Designing a small binder for a HEAT repeat protein

The binder covers a patch of helices on a HEAT repeat domain-containing protein from a Clostridiaceae bacterium, where hydrophobic side chains lie among charged and polar ones. All structures and binding effects described here are predicted by computation, and none is measured.

Target sequence: MFAVTVQKVEKWAQKKKINKLISKGLSSDNKEVRIAAISALGKCGDESAMHQLIGLLRDPDADIRCAVVEALGTMANPRSLEFVKQAMNNESDEKVREKAKWAVNQIREKIAKIEKE

Starting binder, 72 residues: QRPLTRAERRRAAYKKAEWHAEIAAFSIREVERDLRNSGGFKPSRVERLRKELARYRRIYRAYKRLMREAAQ

Modelled complex:
Amino acid sequence: MFAVTVQKVEKWAQKKKINKLISKGLSSDNKEVRIAAISALGKCGDESAMHQLIGLLRDPDADIRCAVVEALGTMANPRSLEFVKQAMNNESDEKVREKAKWAVNQIREKIAKIEKE
Amino acid sequence: QRPLTRAERRRAAYKKAEWHAEIAAFSIREVERDLRNSGGFKPSRVERLRKELARYRRIYRAYKRLMREAAQ
């Protein structure tokens, strides 16, 4: 059996198998699997995960875009700020735009915290 | 709901590759900035930045090539 499941994605996340999350999770035909992989990548903080998530900001599916902006906000890597701001400003879906606004605030809070340290 | 035509698939491939090239270009600029400001960094941190820069440059060139191929 070759189908990727949410349970497999969760196992890969626990074991920090970033390459599997990217190569098998993000490419799945199953939307629930893709969303699970996006969430897992947001928690890992890896630079390659950030590039892949930024690439998905223009996904045609609003549910995917919403998961992506949430993941980028969770990661809060300052290098993503300008991309998330552009996504927020260009977003037509109200739910996604609100989540992107939350993500911008999370990243700004992280930047402010870093500057105080 | 219909399948994309060949031309539509090529335009989509071009736009996707273009977006990824833009992401890589931004990352290149950020790493280059860090390297310019690396006067106090340990040699190992500088080496990691150089490896990261080389990786993003390879990614950038790969996506620029895909853009050219999709534009033919």

The binder's first helix lies across the target's His51, Ile54, Gly55, Arg58, Arg79 and Phe83, and its second approaches the target's Glu47 and Arg79. Every change is to the binder. Each mutant is built from the current lead, the best design so far, and compared with it.

The binder's Ile23, in the first helix, packs against the target's His51, Ile54 and Phe83. Is the Ile23→Asn mutant predicted to be a better binder?

Result: No, a far poorer one, with no reliable binding arrangement. A polar amide probably cannot replace isoleucine in this largely hydrophobic spot.

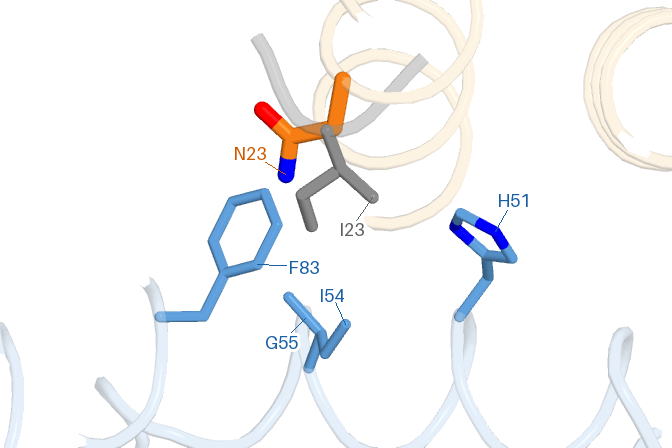
Ile23→Asn beside the target's His51, Ile54, Gly55 and Phe83, with the old side chain gray, the new one orange and target residues blue. These views use one predicted model apiece and draw its polar contacts as dashes; some don't hold up in repeat predictions, and the text doesn't count them.

Glu30, further along that helix, packs against the target's Arg79 and forms a salt bridge with it. Would Glu30→Lys alter predicted binding?

Result: Essentially no. Lysine only grazes the target's Arg79 and Glu82, while the binder's Tyr63 gains contacts with the target's His51 and Gln52. The salt bridge seems dispensable, or its loss is offset.

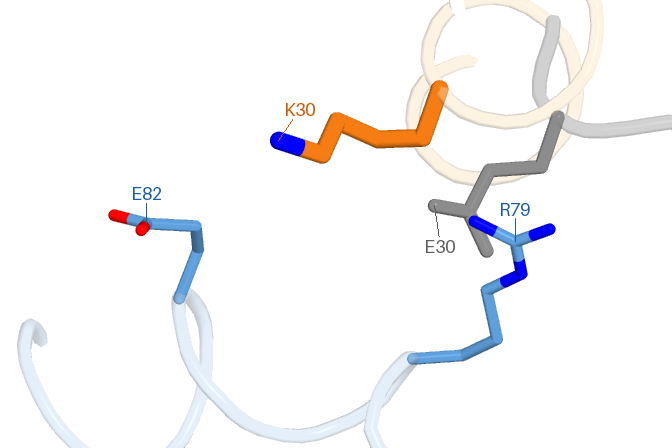
Glu30→Lys with the target's Arg79 and Glu82.

Does Ile23→Arg, at the position contacting the target's His51, Ile54 and Phe83, make the binder less effective?

Result: Yes, it is predicted to be far less effective, and its placement becomes uncertain. Burying a long, charged side chain here is likely costly.

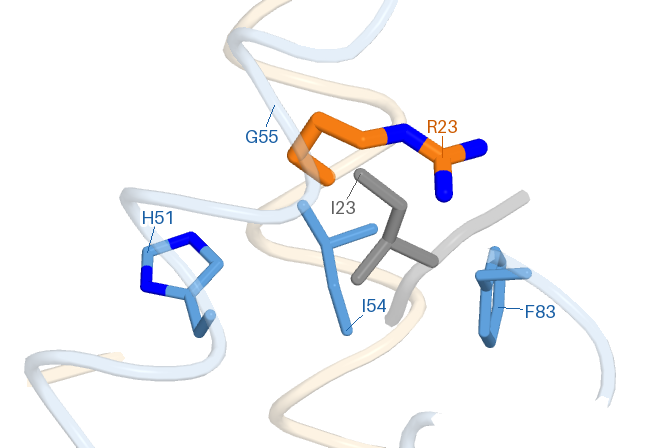
Ile23→Arg with the target's His51, Ile54, Gly55 and Phe83.

Ala24, in the first helix, just brushes the target's His51. What is the expected affinity change for Ala24→Lys?

Result: A decrease. No dependable pose emerges, and there may be too little room for lysine.

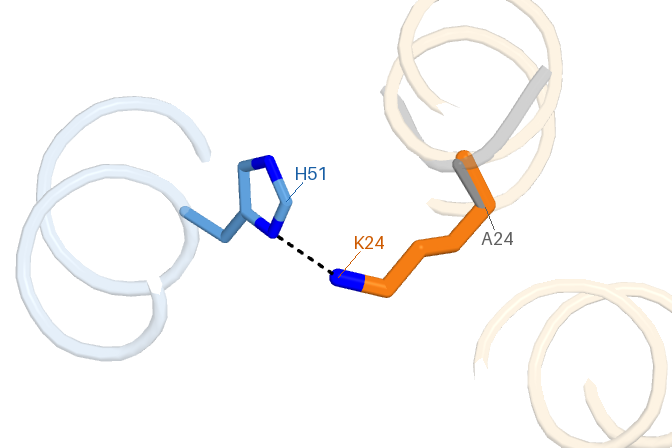
Ala24→Lys with the target's His51.

Is the Glu30→Gln mutant, which removes the charge that pairs with the target's Arg79, predicted to be a better binder?

Result: Yes, and it becomes the current lead. Glutamine still packs against Arg79, and the binder's Arg55 gains a salt bridge with the target's Glu47. With the target's Arg79 and Glu82 both nearby, a neutral group may avoid the repulsion that either charge would meet.

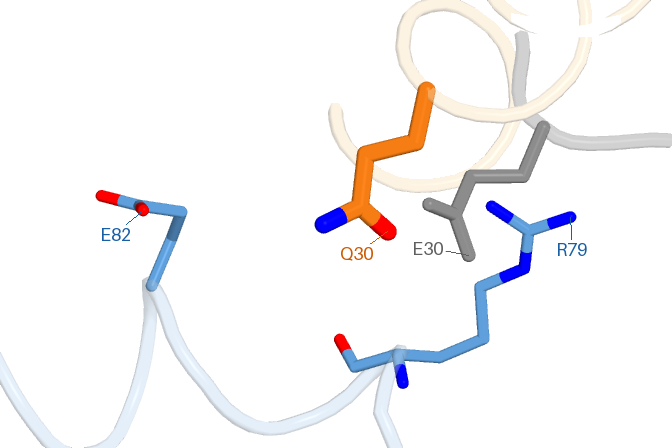
Glu30→Gln with the target's Arg79 and Glu82.

Phe26, in the first helix, rests against the target's Glu82 and Phe83. Would Phe26→Trp alter predicted binding?

Result: Yes, it weakens. Tryptophan keeps the Phe83 contact but loses Glu82, so the larger ring perhaps fits less well.

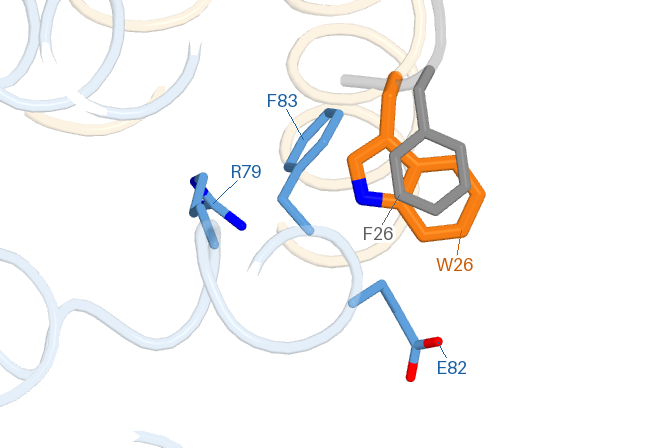
Phe26→Trp with the target's Arg79, Glu82 and Phe83.

Does Ile23→Thr, another branched side chain facing the target's His51, Ile54 and Phe83, make the binder less effective?

Result: Yes, much less in the prediction, which cannot place it with confidence. Like asparagine and arginine, threonine is more polar than isoleucine, suggesting that this site needs hydrophobic bulk.

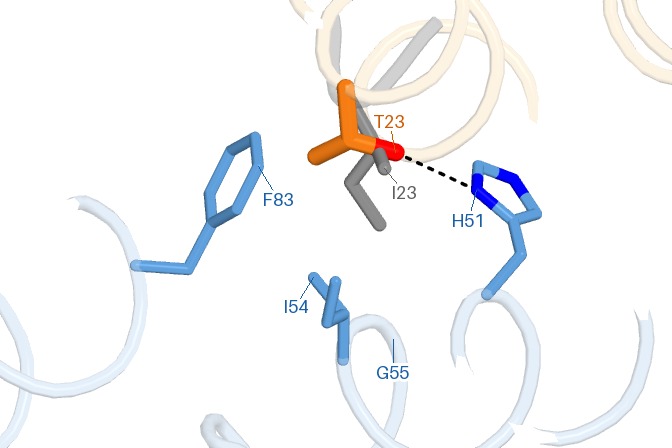
Ile23→Thr with the target's His51, Ile54, Gly55 and Phe83.

Ser27, one helical turn beyond Ile23, scarcely reaches the target's Phe83. What is the expected affinity change for Ser27→Leu?

Result: An increase, making this the current lead. Leucine packs against the target's Met50, Arg79 and Phe83, and the binder's Gln30 gains a hydrogen bond to Arg79. Leucine probably fills a hydrophobic space that serine left open.

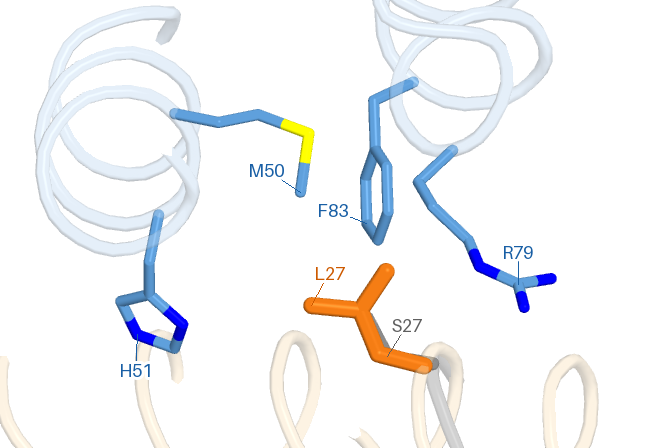
Ser27→Leu with the target's Met50, His51, Arg79 and Phe83.

His20, in the first helix, packs against the target's His51 and hydrogen-bonds to it. Is the His20→Leu mutant predicted to be a better binder?

Result: No, they are on par, and the lead stands. Leucine only skims the target's His51 and Gly55. New contacts with His51 from the binder's Ile59 and Tyr63 may compensate.

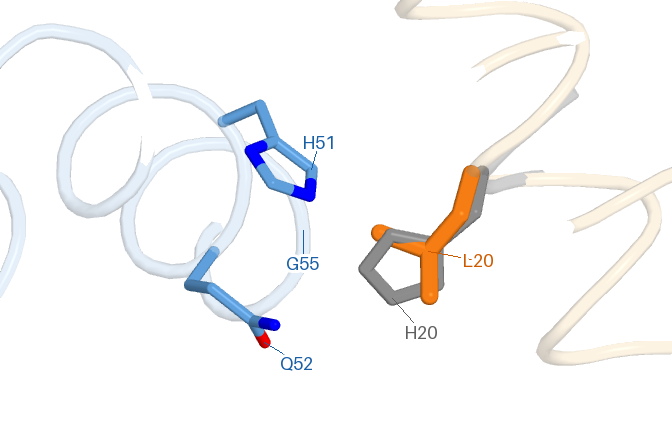
His20→Leu with the target's His51, Gln52 and Gly55.

Lys15, early in the first helix, has no lasting contact with the target. Would Lys15→Ala alter predicted binding?

Result: Not appreciably, so the lead keeps lysine. Alanine also stays clear of the target, which likely explains the indifference.

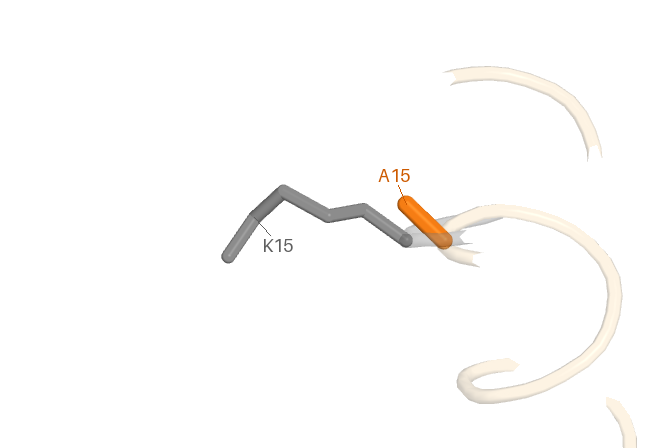
Lys15→Ala, with no target residue close enough to draw.

Leu27 sits against the target's Met50, Arg79 and Phe83. Does Leu27→Arg make the binder less effective?

Result: Yes, predicted binding falls sharply, with no trustworthy pose. Arginine presumably spoils the hydrophobic packing and brings positive charge close to Arg79.

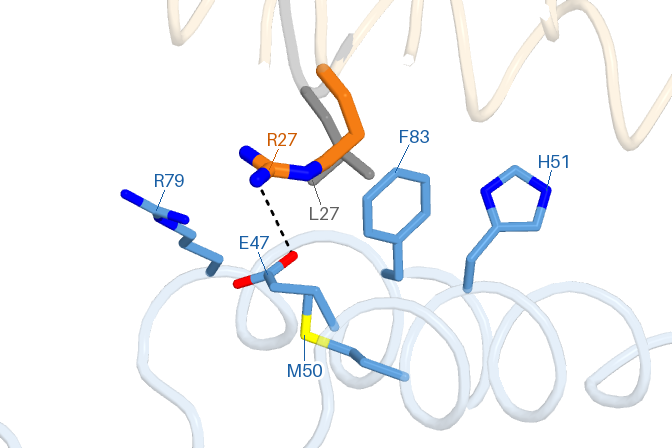
Leu27→Arg with the target's Glu47, Met50, His51, Arg79 and Phe83.

Ala24 still makes only glancing contact with the target's His51. What is the expected affinity change for Ala24→Arg?

Result: A large decrease. Arginine packs against His51 and hydrogen-bonds to it, but the binder's His20 loses its hydrogen bond there, Ile23 loses its His51 packing, and Leu27 shifts from the target's Met50 to His51. As with lysine, a long side chain seems to crowd the interface, and the added contacts do not make up for it.

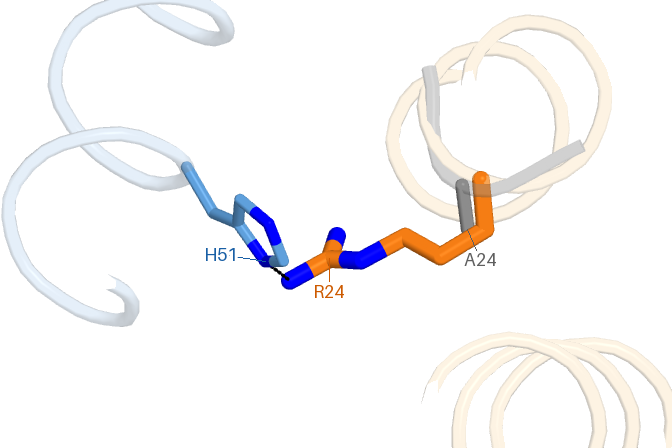
Ala24→Arg with the target's His51.

Glu22, in the first helix, and Leu49, in the second, lightly touch the target's Arg58 and Arg79 respectively. Is the Glu22→Lys + Leu49→Ile mutant predicted to be a better binder?

Result: No, it is about equal and is not kept. Neither new residue holds a target contact. The binder's Tyr56 gains a hydrogen bond to the target's Glu47, while Gln30 loses its own to Arg79. Both positions look peripheral, though their separate effects are unknown.

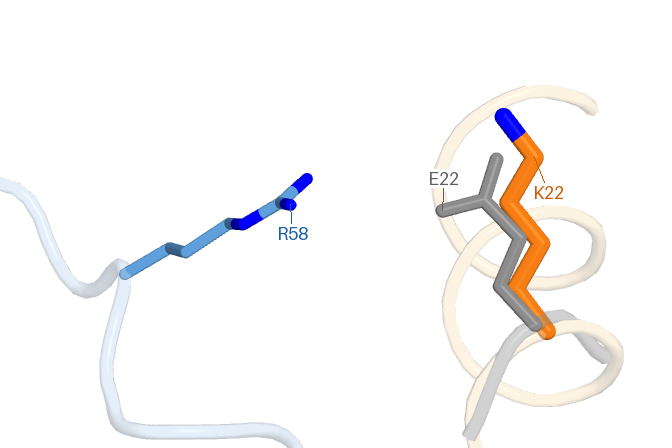
Glu22→Lys with the target's Arg58.

Tyr56, in the second helix, grazes the target's Met50 and Arg79. Would Tyr56→Phe alter predicted binding?

Result: Essentially no, and tyrosine stays. Phenylalanine packs against the target's Glu47 and Met50 without evident benefit, and the hydroxyl appears unimportant.

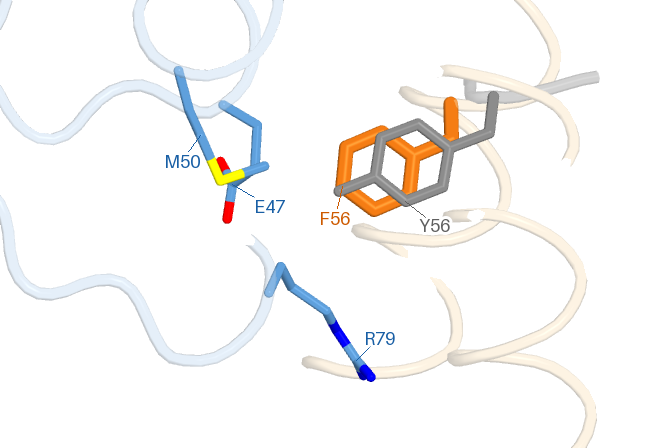
Tyr56→Phe with the target's Glu47, Met50 and Arg79.

Does Leu49→Met, at the position brushing the target's Arg79, make the binder less effective?

Result: No, it is predicted to be equally effective, leaving the lead unchanged. Methionine's contact is just as faint, consistent with a position at the rim.

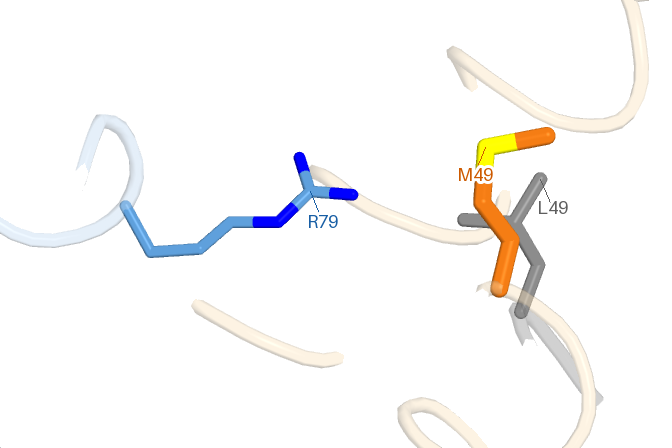
Leu49→Met with the target's Arg79.

Lys15 has no steady target partner, while Phe26 packs against the target's Glu82 and Phe83. What is the expected affinity change for Lys15→Ala + Phe26→Lys?

Result: An increase, and this becomes the current lead. Ala15 remains out of contact, and Lys26 packs against Phe83. The binder's Gln30 trades its earlier hydrogen bond to Arg79 for bonds to that residue's backbone and to Glu82. Since Lys15→Ala alone made no real difference, Phe26→Lys is the likely source. A slimmer, positive side chain may suit the neighborhood of Glu82 better than either ring, though no salt bridge appears.

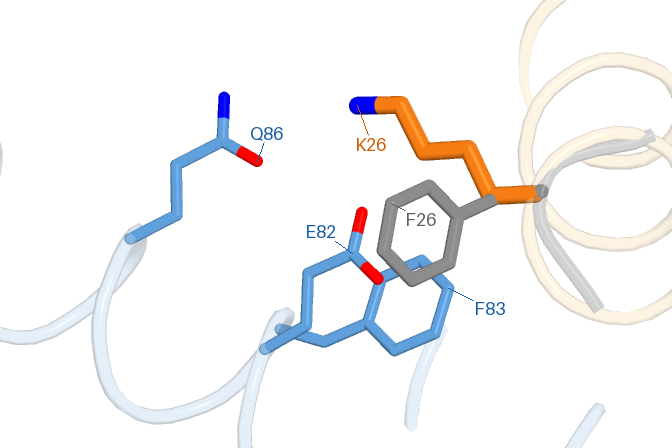
Phe26→Lys with the target's Glu82, Phe83 and Gln86.

The best design overall carries Lys15→Ala + Phe26→Lys + Ser27→Leu + Glu30→Gln. It is predicted to bind far better than the starting binder, with a confidently modelled interface.

Final sequence: QRPLTRAERRRAAYAKAEWHAEIAAKLIRQVERDLRNSGGFKPSRVERLRKELARYRRIYRAYKRLMREAAQ

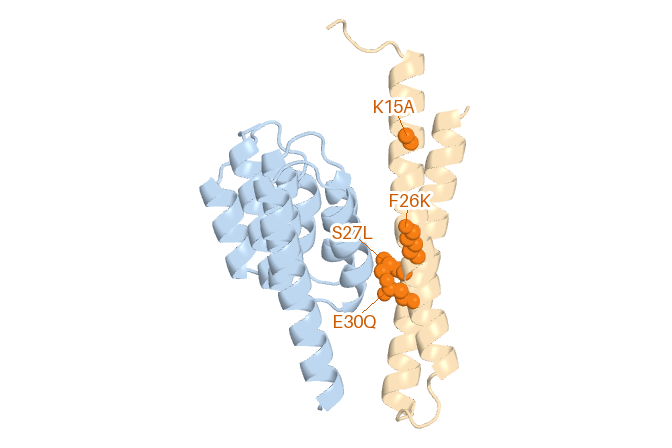
The final complex, with the target pale blue, the binder pale orange and side chains that differ from the start as orange spheres.

The predictions favor a hydrophobic center, with the binder's Ile23 against the target's His51, Ile54 and Phe83, and Leu27 against the target's Met50, Arg79 and Phe83. Beside it they favor a small alanine at binder position 24, a flexible lysine at 26, and a neutral, hydrogen-bonding glutamine at 30.

Around this center, the binder's Trp19 lies against the target's Gly55 and Arg58, Asp34 and Glu52 form salt bridges with the target's Arg79, Arg55 pairs with the target's Glu47, and Tyr63 meets the target's His51 and Gln52. None of these was varied, so their importance is untested. Binder positions 15, 20, 22, 49 and 56 tolerate the changes tried. The predictions argue against polar or charged residues at 23, long basic ones at 24, tryptophan at 26 and arginine at 27.